Substitutions in a minibinder against a bacterial ArsR/SmtB family transcription factor

Target sequence: MVEQLNDLDATFGALSDPSRRAMLAELTLGERSVSDLAAPLSMSLAGASKHVQVLERAGLVRRRKHGRQQMIALDAARLKRAHDWLDKYRVFWSSAHYALEQALKEEKSDEHGRSA

Starting binder: SSSERAIIRRELEESSDEISRLFSRLRRLLRSRESSEAAIRRVIDRIFEAIPRFLSLLYIAAVSR

This is the structural model for those sequences.
């Protein structure tokens, strides 16, 4: 239960960024290397790599080797699980609403407290 | 079909734009000392509706390739 909420935090965090959402949309057209994802979004390779790591940590993408290249693909099973989990919790939106509010307040506090 | 893919792609873009607007509004509300709890809750409710919809559209697009 707590582990499922942490997975959901990772999913919501990953999806809060428009560049990451654009990367996911690009991946609906097929597998891409990190450089393939960086180019249409006008971002550096390093920036794209960091975003891909966030998506991978959230379980929304997976890596697959193709020769010497690492290809990035959507994780359809994880997408389905995340959707099904959220649909099941629709009845309990007030609880999920509270959890998200607390997570965002912690993120804001953490940014101010730690960066100093 | 190509028609269905074009519709799904449009909906992905619209959903992504909506999510961006909602998070921007939420960030502004959280920075302001005068924001009401009710206003923050309403935006969070909309995010909780928008995120699963975006995931659903991604899944549909991924399996429709």
């Amino acid at each position: 239960m707590v582990e499922q909420l942490n997975d959901l935090d990772a999913t919501f965090g990953a999806l809060s960024d428009p560049s990451r959402r654009a990367m996911l949309a690009e991946l609906t057209l097929g597998e891409r290397s990190v450089s393939d994802l960086a180019a249409p979004l006008s971002m550096s390779l390093a920036g794209a790599s960091k975003h891909v790591q966030v998506l991978e940590r959230a379980g929304l993408v997976r890596r697959r080797k193709h020769g010497r290249q690492q290809m990035i693909a959507l994780d359809a099973a994880r997408l389905k699980r995340a959707h099904d989990w959220l649909d099941k919790y629709r009845v309990f939106w007030s609880s999920a609403h509270y959890a998200l509010e607390q997570a965002l307040k912690e993120e804001k506090s953490d940014e101010h407290g730690r960066s100093a | 079909s190509s028609s269905e893919r074009a519709i799904i792609r449009r909906e992905l873009e619209e959903s992504s734009d909506e999510i961006s607007r909602l998070f921007s509004r939420l960030r502004r509300l959280l920075r302001s000392r005068e924001s009401s709890e009710a206003a923050i809750r309403r935006v969070i409710d909309r995010i909780f509706e928008a995120i699963p919809r975006f995931l659903s559209l991604l899944y549909i697009a991924a399996v429709s390739r």

All structures and binding effects described here are computed predictions, and none was measured.

Step 1. Next to the starting design, our first running best, the binder with Ser16Ala, Phe54Val and Tyr59Thr is predicted to bind far worse. Originally, binder Ser16 hydrogen bonds to target Arg21, Phe54 lies against target Leu15 and Arg21, and Tyr59 rests on target Ala76 and Lys80. The variant loses a serine hydroxyl and two aromatic rings at once. It yields no reliable bound structure, and the blame cannot be divided.

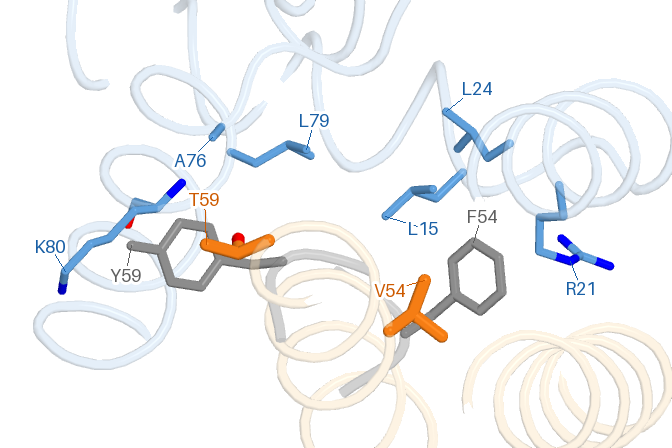
Tyr59Thr and Phe54Val near target Leu15, Arg21, Ala76 and Lys80, with old side chains in gray, new ones in orange and target residues in blue. The close-ups each come from a single predicted structure, whose polar contacts are dashed; the text follows the consensus of the predictions, so the two can differ.

Step 2. With Arg41Trp, Ile44Met and Phe54Met, predicted engagement with the target stays about level. Arg41 touches only target His97, whereas tryptophan also covers Trp93 and Leu100. Met44 trades the isoleucine's contacts with target His97 and Leu100 for Trp93, and Met54 keeps target Arg21 but lets go of Leu15. Gains and losses may cancel, and the starting design stays.

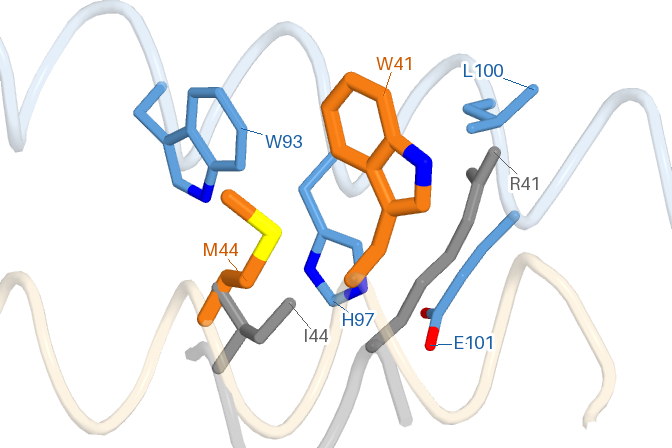
Arg41Trp and Ile44Met beside target Trp93, His97 and Leu100.

Step 3. For Ile19Glu, with the running best as reference, the prediction comes out far worse. Binder Ile19 packs against target Arg21, and glutamate keeps that contact while adding a salt bridge. That sounds attractive, but a charged group has to shed water to enter an interface. The ion pair may not repay that cost and the loss of a hydrophobic side chain.

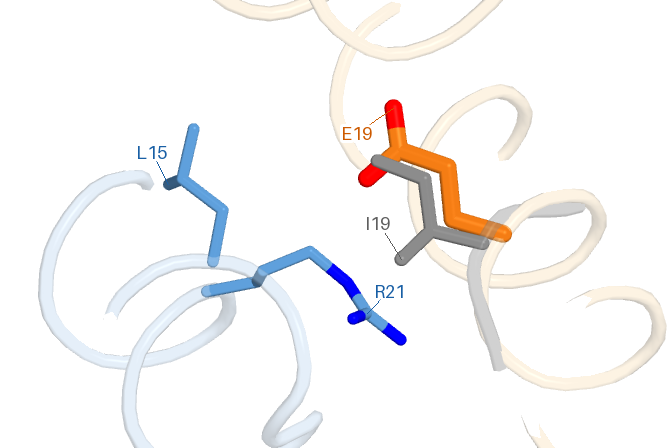
Ile19Glu with target Leu15 and Arg21.

Step 4. The binder bearing Ile44Leu is expected to hold the target about as well as the running best. Isoleucine sits against target His97 and Leu100, while leucine finds no consistent partner. Since those contacts disappear at no clear cost, position 44 probably contributes little. The substitution is not carried forward.

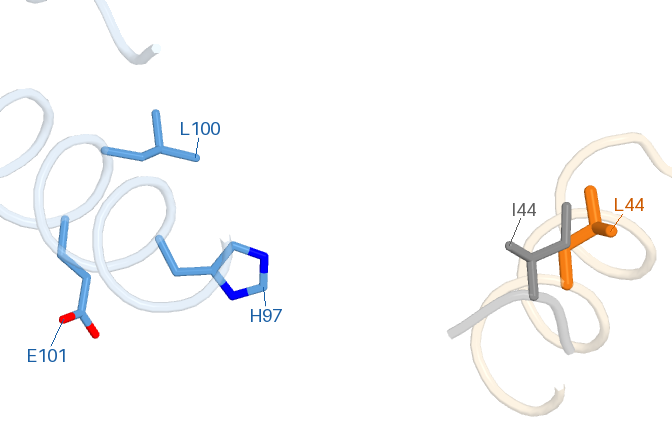
Ile44Leu near target His97 and Leu100.

Step 5. Adding Arg31Lys should leave binding about the same. Neither side chain at binder position 31 makes a lasting contact with the target, and the positive charge is preserved. Some contacts shift elsewhere, including a new hydrogen bond from binder Asp45 to target Trp93, but the running best is unchanged.

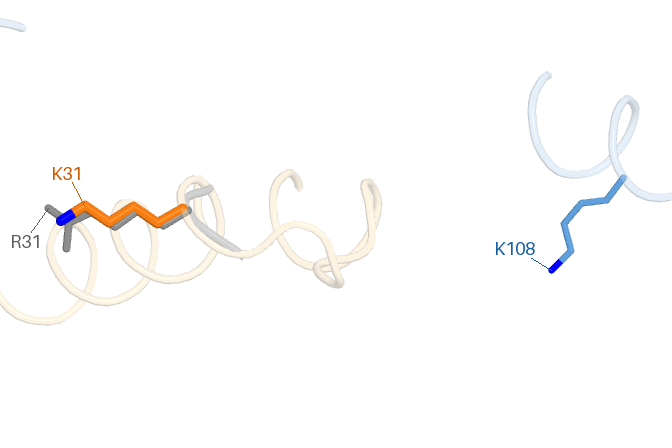
Arg31Lys with target Lys108.

Step 6. Next to the running best, the variant with Arg27Asn, Phe48Asp and Phe54Leu binds worse in the model. Binder Phe48 lies among target Phe12, Trp93, Ala96 and His97. Aspartate retains only Trp93, to which it hydrogen bonds, and the binder shifts on the target. Leu54 keeps both of the phenylalanine's partners, and position 27 loses only a marginal contact with target Ser16. A charge in a largely nonpolar patch is my main suspect, though it is not tested alone.

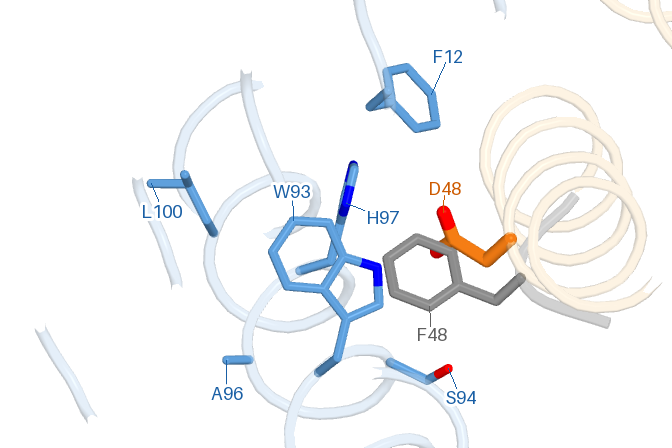
Phe48Asp among target Phe12, Trp93, Ala96 and His97.

Step 7. With Ser16Asp, Ser20Val and Ile51Val, engagement with the target likely falls sharply. Both binder serines hydrogen bond to target Arg21. Asp16 replaces its share with a salt bridge, and Val20 only grazes the arginine. Val51 still reaches target Phe12 and Leu15, as isoleucine does. This suggests that Arg21 is better served by the small hydroxyl groups, although three simultaneous substitutions cannot establish it.

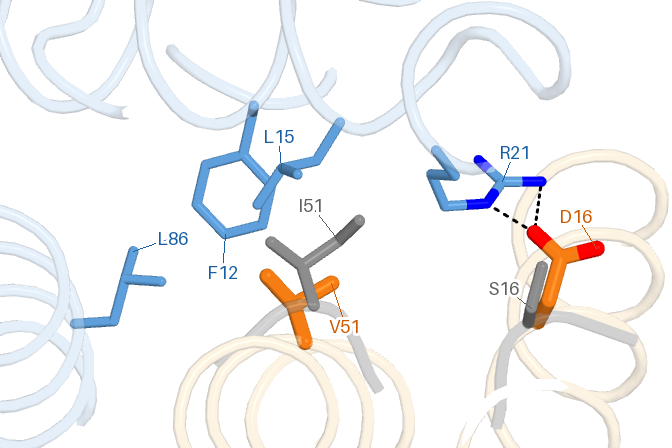
Ile51Val and Ser16Asp with target Phe12, Leu15 and Arg21.

Step 8. For Ala61Gly against the running best, the computed result is better binding. The alanine, near the end of the binder's second helix, presses on target Thr28, which glycine hardly reaches. Removing the methyl group might ease crowding or let the helix end relax, but the contacts do not really explain the gain. This variant becomes the running best.

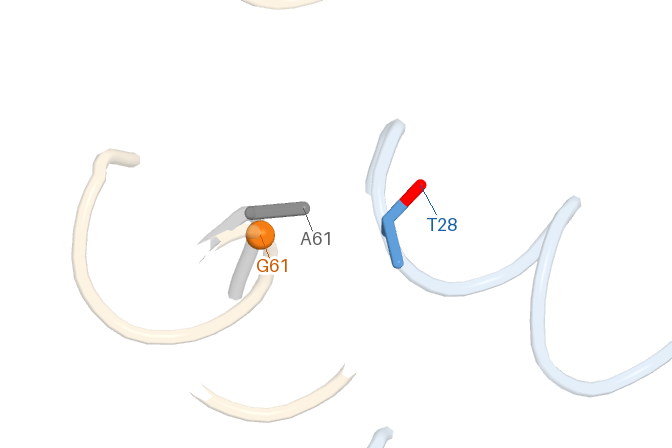
Ala61Gly next to target Thr28.

Step 9. The binder bearing Phe54Val is predicted to stick far less well than the running best. Phenylalanine spans target Leu15 and Arg21, whereas valine just brushes Leu15. The longer methionine and leucine tried earlier both reach Arg21, so valine is probably too short, and its branching also suits a helix poorly. This substitution could account for much of the loss in step 1.

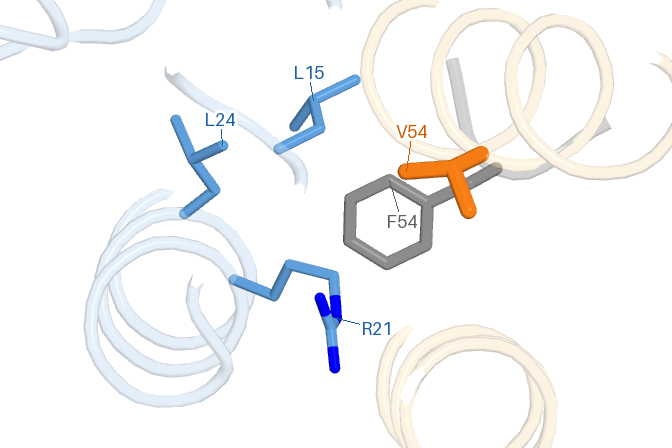
Phe54Val with target Leu15, Arg21 and Leu24.

Step 10. Adding Tyr59Asp should make binding far weaker. The tyrosine lies against target Ala76 and Lys80, and with aspartate there is no longer a dependable model of the complex. A nearby lysine is not enough to make an acid welcome. The likely need is a broad surface covering the alanine and the hydrocarbon part of the lysine.

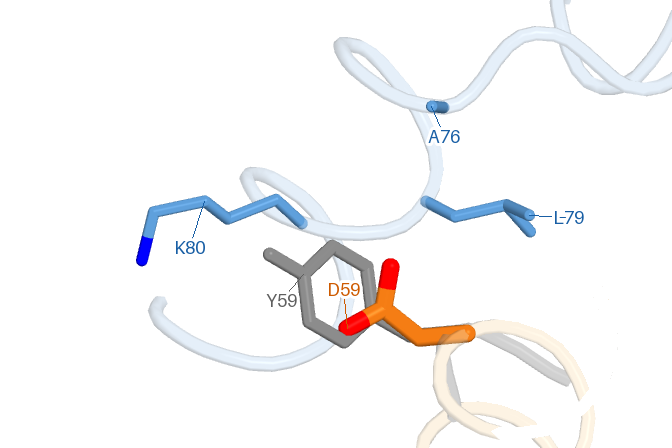
Tyr59Asp near target Ala76, Leu79 and Lys80.

Step 11. Next to the running best, the Ile51Val variant is predicted to bind about equally well. One carbon shorter, valine keeps target Phe12 but loses Leu15. It is not adopted, but its harmlessness here points toward the two serine substitutions as the trouble in step 7.

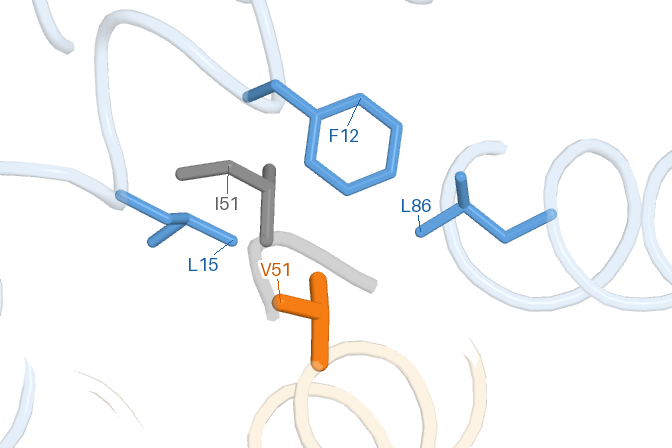
Ile51Val with target Phe12, Leu15 and Leu86.

Step 12. With Ala38Arg, Arg41Ala and Phe54Tyr, engagement with the target likely remains steady. Tyr54 preserves the ring's packing on target Leu15 and Arg21 and adds a hydrogen bond to the Arg21 backbone. Arg38, replacing an alanine with no regular partner, skims target Leu104. Ala41 gives up target His97 and only grazes Trp93. Position 54 seems to accept another aromatic ring, but the running best stays.

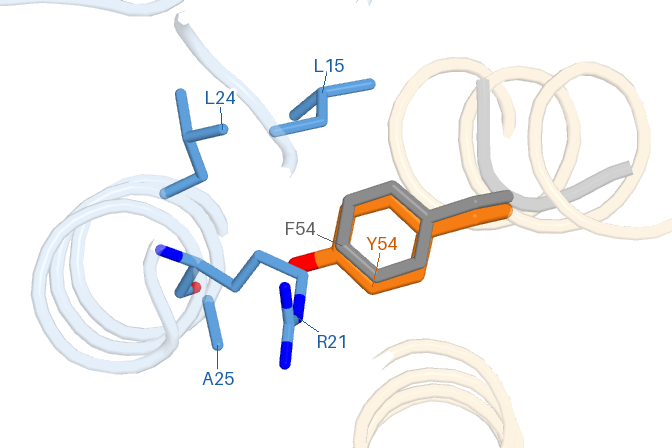
Phe54Tyr with target Leu15, Arg21, Leu24 and Ala25.

Step 13. For Ile19Tyr, the predicted comparison with the running best is far worse. Tyrosine keeps the isoleucine's contact with target Arg21 and also reaches Leu15, so the contacts alone do not explain the drop. Taken with Ile19Glu, it suggests a site that wants a compact nonpolar side chain and accepts neither the acid nor the bulky ring.

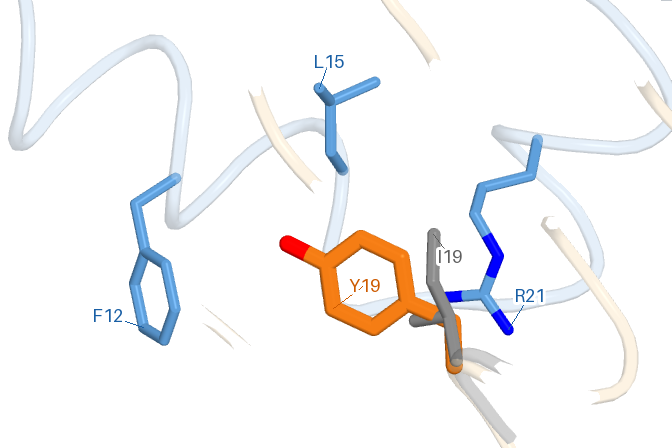
Ile19Tyr near target Phe12, Leu15 and Arg21, with the old binder laid onto the new pose.

Step 14. The binder bearing Arg41Leu, Tyr59Gly and Ala62Asp is expected to hold on far less well than the running best. Leu41 adds target Trp93 and Leu100 to the arginine's His97 contact. However, Gly59 abandons target Ala76 and Lys80, and Asp62 puts a charge against target Leu74, where alanine sat. Losing the tyrosine is a plausible cause given step 10, and the aspartate may add to it.

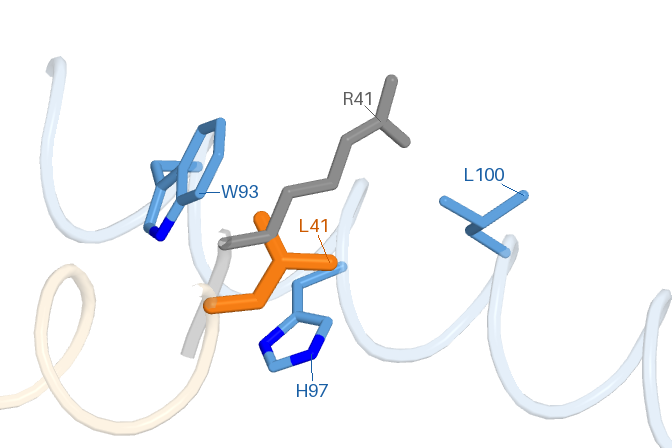
Arg41Leu against target Trp93, His97 and Leu100.

Step 15. Adding Arg9Phe, Ser16Ala and Arg42Val should weaken binding greatly. Phe9 keeps the arginine's contact with target Leu29 and adds Ala25, while position 42 has no regular partner before or after. Ala16 retains the backbone hydrogen bond to target Arg21 but loses the one made by the serine side chain. Every variant lacking binder Ser16 has fared very badly, which implicates that hydroxyl, although it is never removed alone.

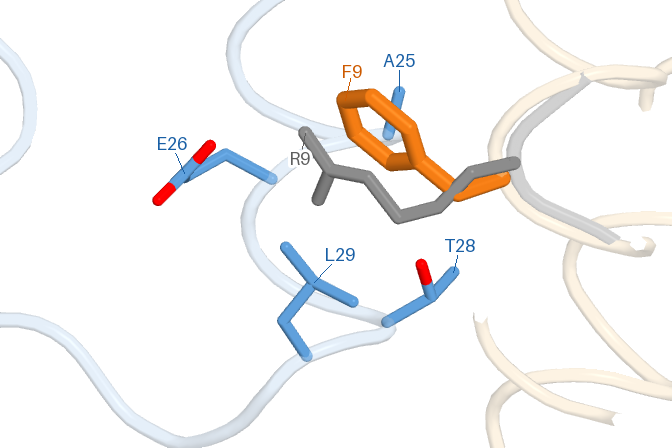
Arg9Phe near target Ala25, Thr28 and Leu29.

Step 16. Next to the running best, the Arg9Gln variant is predicted to bind better. Arginine simply leans on target Leu29. Glutamine keeps that contact and adds hydrogen bonds to target Thr28 and the backbone of Ala25. Its shorter, neutral side chain appears to place an amide at the right distance for these polar groups. It joins Ala61Gly in the new running best.

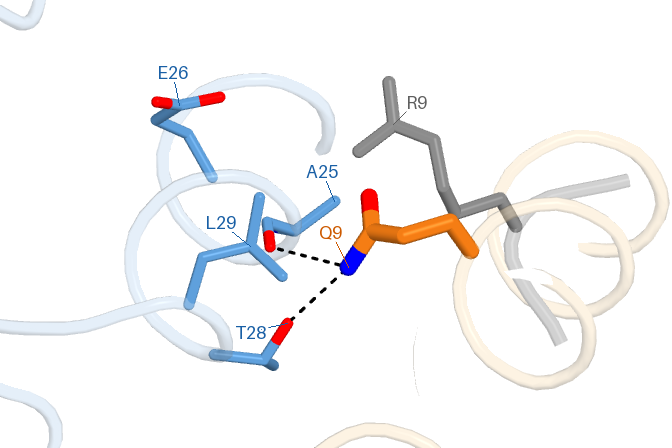
Arg9Gln with target Ala25, Thr28 and Leu29.

Step 17. With Arg41Gln, Phe48Met and Arg65Gln, engagement with the target likely strengthens. In the running best, binder Phe48 by now contacts only target Phe12, and the flexible, still nonpolar methionine reaches Ala96 as well. Gln65 keeps target Thr28, releases Leu29 and Gly30, and hydrogen bonds to the Leu27 backbone. Gln41 leaves target His97 and scarcely meets Trp93, and binder Asp45 loses a hydrogen bond to His97. No single substitution can take the credit, and all three are carried forward.

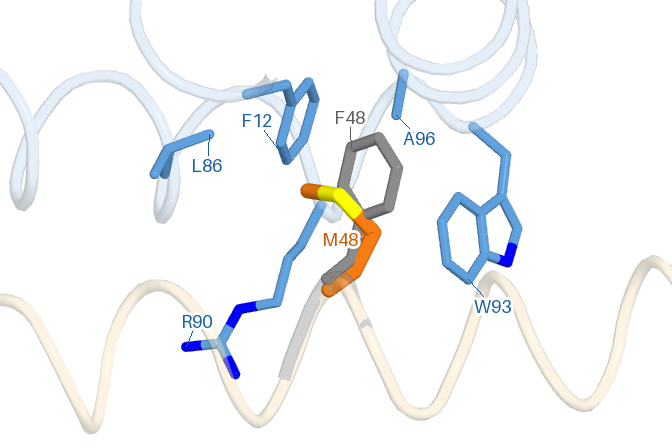
Phe48Met among target Phe12, Trp93 and Ala96, with the old binder laid onto the new pose.

Step 18. For Leu12Phe against the running best, the prediction is weaker binding. Binder Leu12 rests on target Ala25, and the larger ring extends to Thr28. Meanwhile, binder Gln9 loses both hydrogen bonds and its contact with target Leu29. The phenylalanine probably displaces the glutamine, exchanging well-placed polar interactions for a little extra packing.

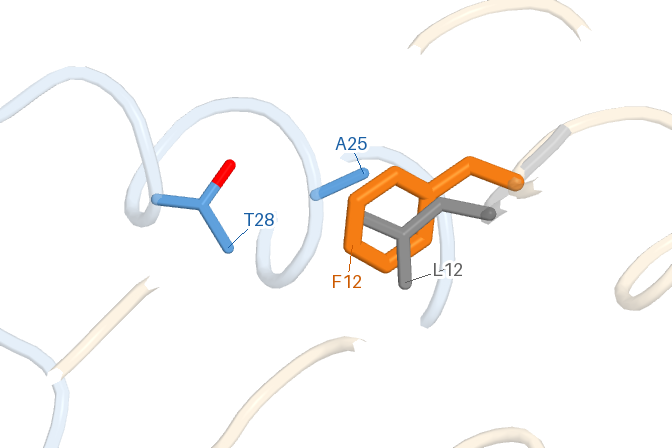
Leu12Phe with target Ala25 and Thr28.

Step 19. The binder bearing Leu12Ile, Ser56Asp and Tyr59Asn is predicted to stick less well than the running best. Ile12 still meets target Ala25, though binder Gln9 loses its hydrogen bond to that residue's backbone. Asp56, like the serine, only skims target His83. Asn59 replaces the tyrosine's packing with faint contacts to target Ala76, Leu79 and Lys80. Both the smaller residue at 59 and the disturbed Gln9 could contribute.

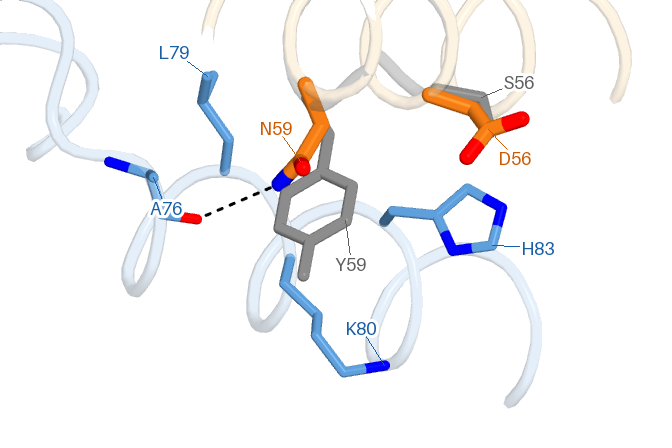
Tyr59Asn and Ser56Asp near target Ala76, Leu79, Lys80 and His83.

The overall best is the design from step 17, carrying Arg9Gln, Arg41Gln, Phe48Met, Ala61Gly and Arg65Gln. It is predicted to bind far better than the starting design, and its interface is modelled with confidence.

Final binder: SSSERAIIQRELEESSDEISRLFSRLRRLLRSRESSEAAIQRVIDRIMEAIPRFLSLLYIGAVSQ

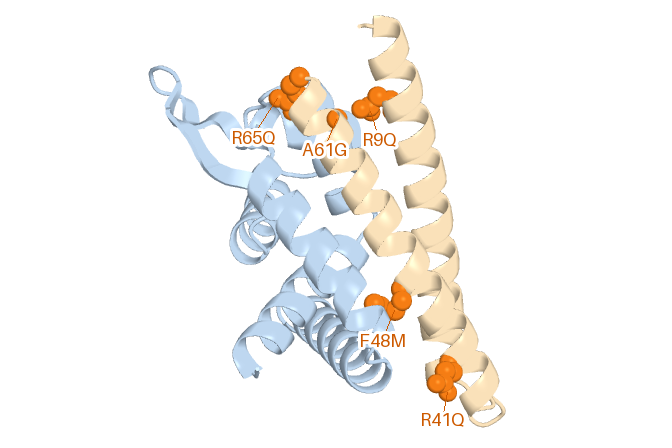
The whole final complex, with the target in pale blue, the binder in pale orange and side chains that differ from the start as orange spheres.

So what does this target want? The predictions favor a mostly nonpolar face on the binder's second helix. Met48 and Ile51 cover target Phe12, Phe54 and Leu55 meet target Leu15, and Leu58 sits on target Leu24 and Leu79, although the two leucines are never varied. Position 54 needs enough length to reach target Arg21, with tyrosine and methionine tolerated in combination with other substitutions. Position 59 does best as tyrosine, since every variant with something smaller there loses ground.

Around target Arg21, the predictions favor the compact Ile19 and probably the hydroxyls of Ser16 and Ser20. Along the target stretch from Ala25 to Leu29, they favor a hydrogen-bonding glutamine at binder position 9, leucine beside it at 12, glycine at 61 and possibly glutamine at 65. Binder positions 31, 41 and 44 look forgiving.

The things to avoid, on these predictions, are acids in place of the binder's packing residues, even where a salt bridge is available, short side chains at 54 and 59, and aromatic bulk at 12 and 19. An added contact seems worthwhile only when it preserves the fit already there.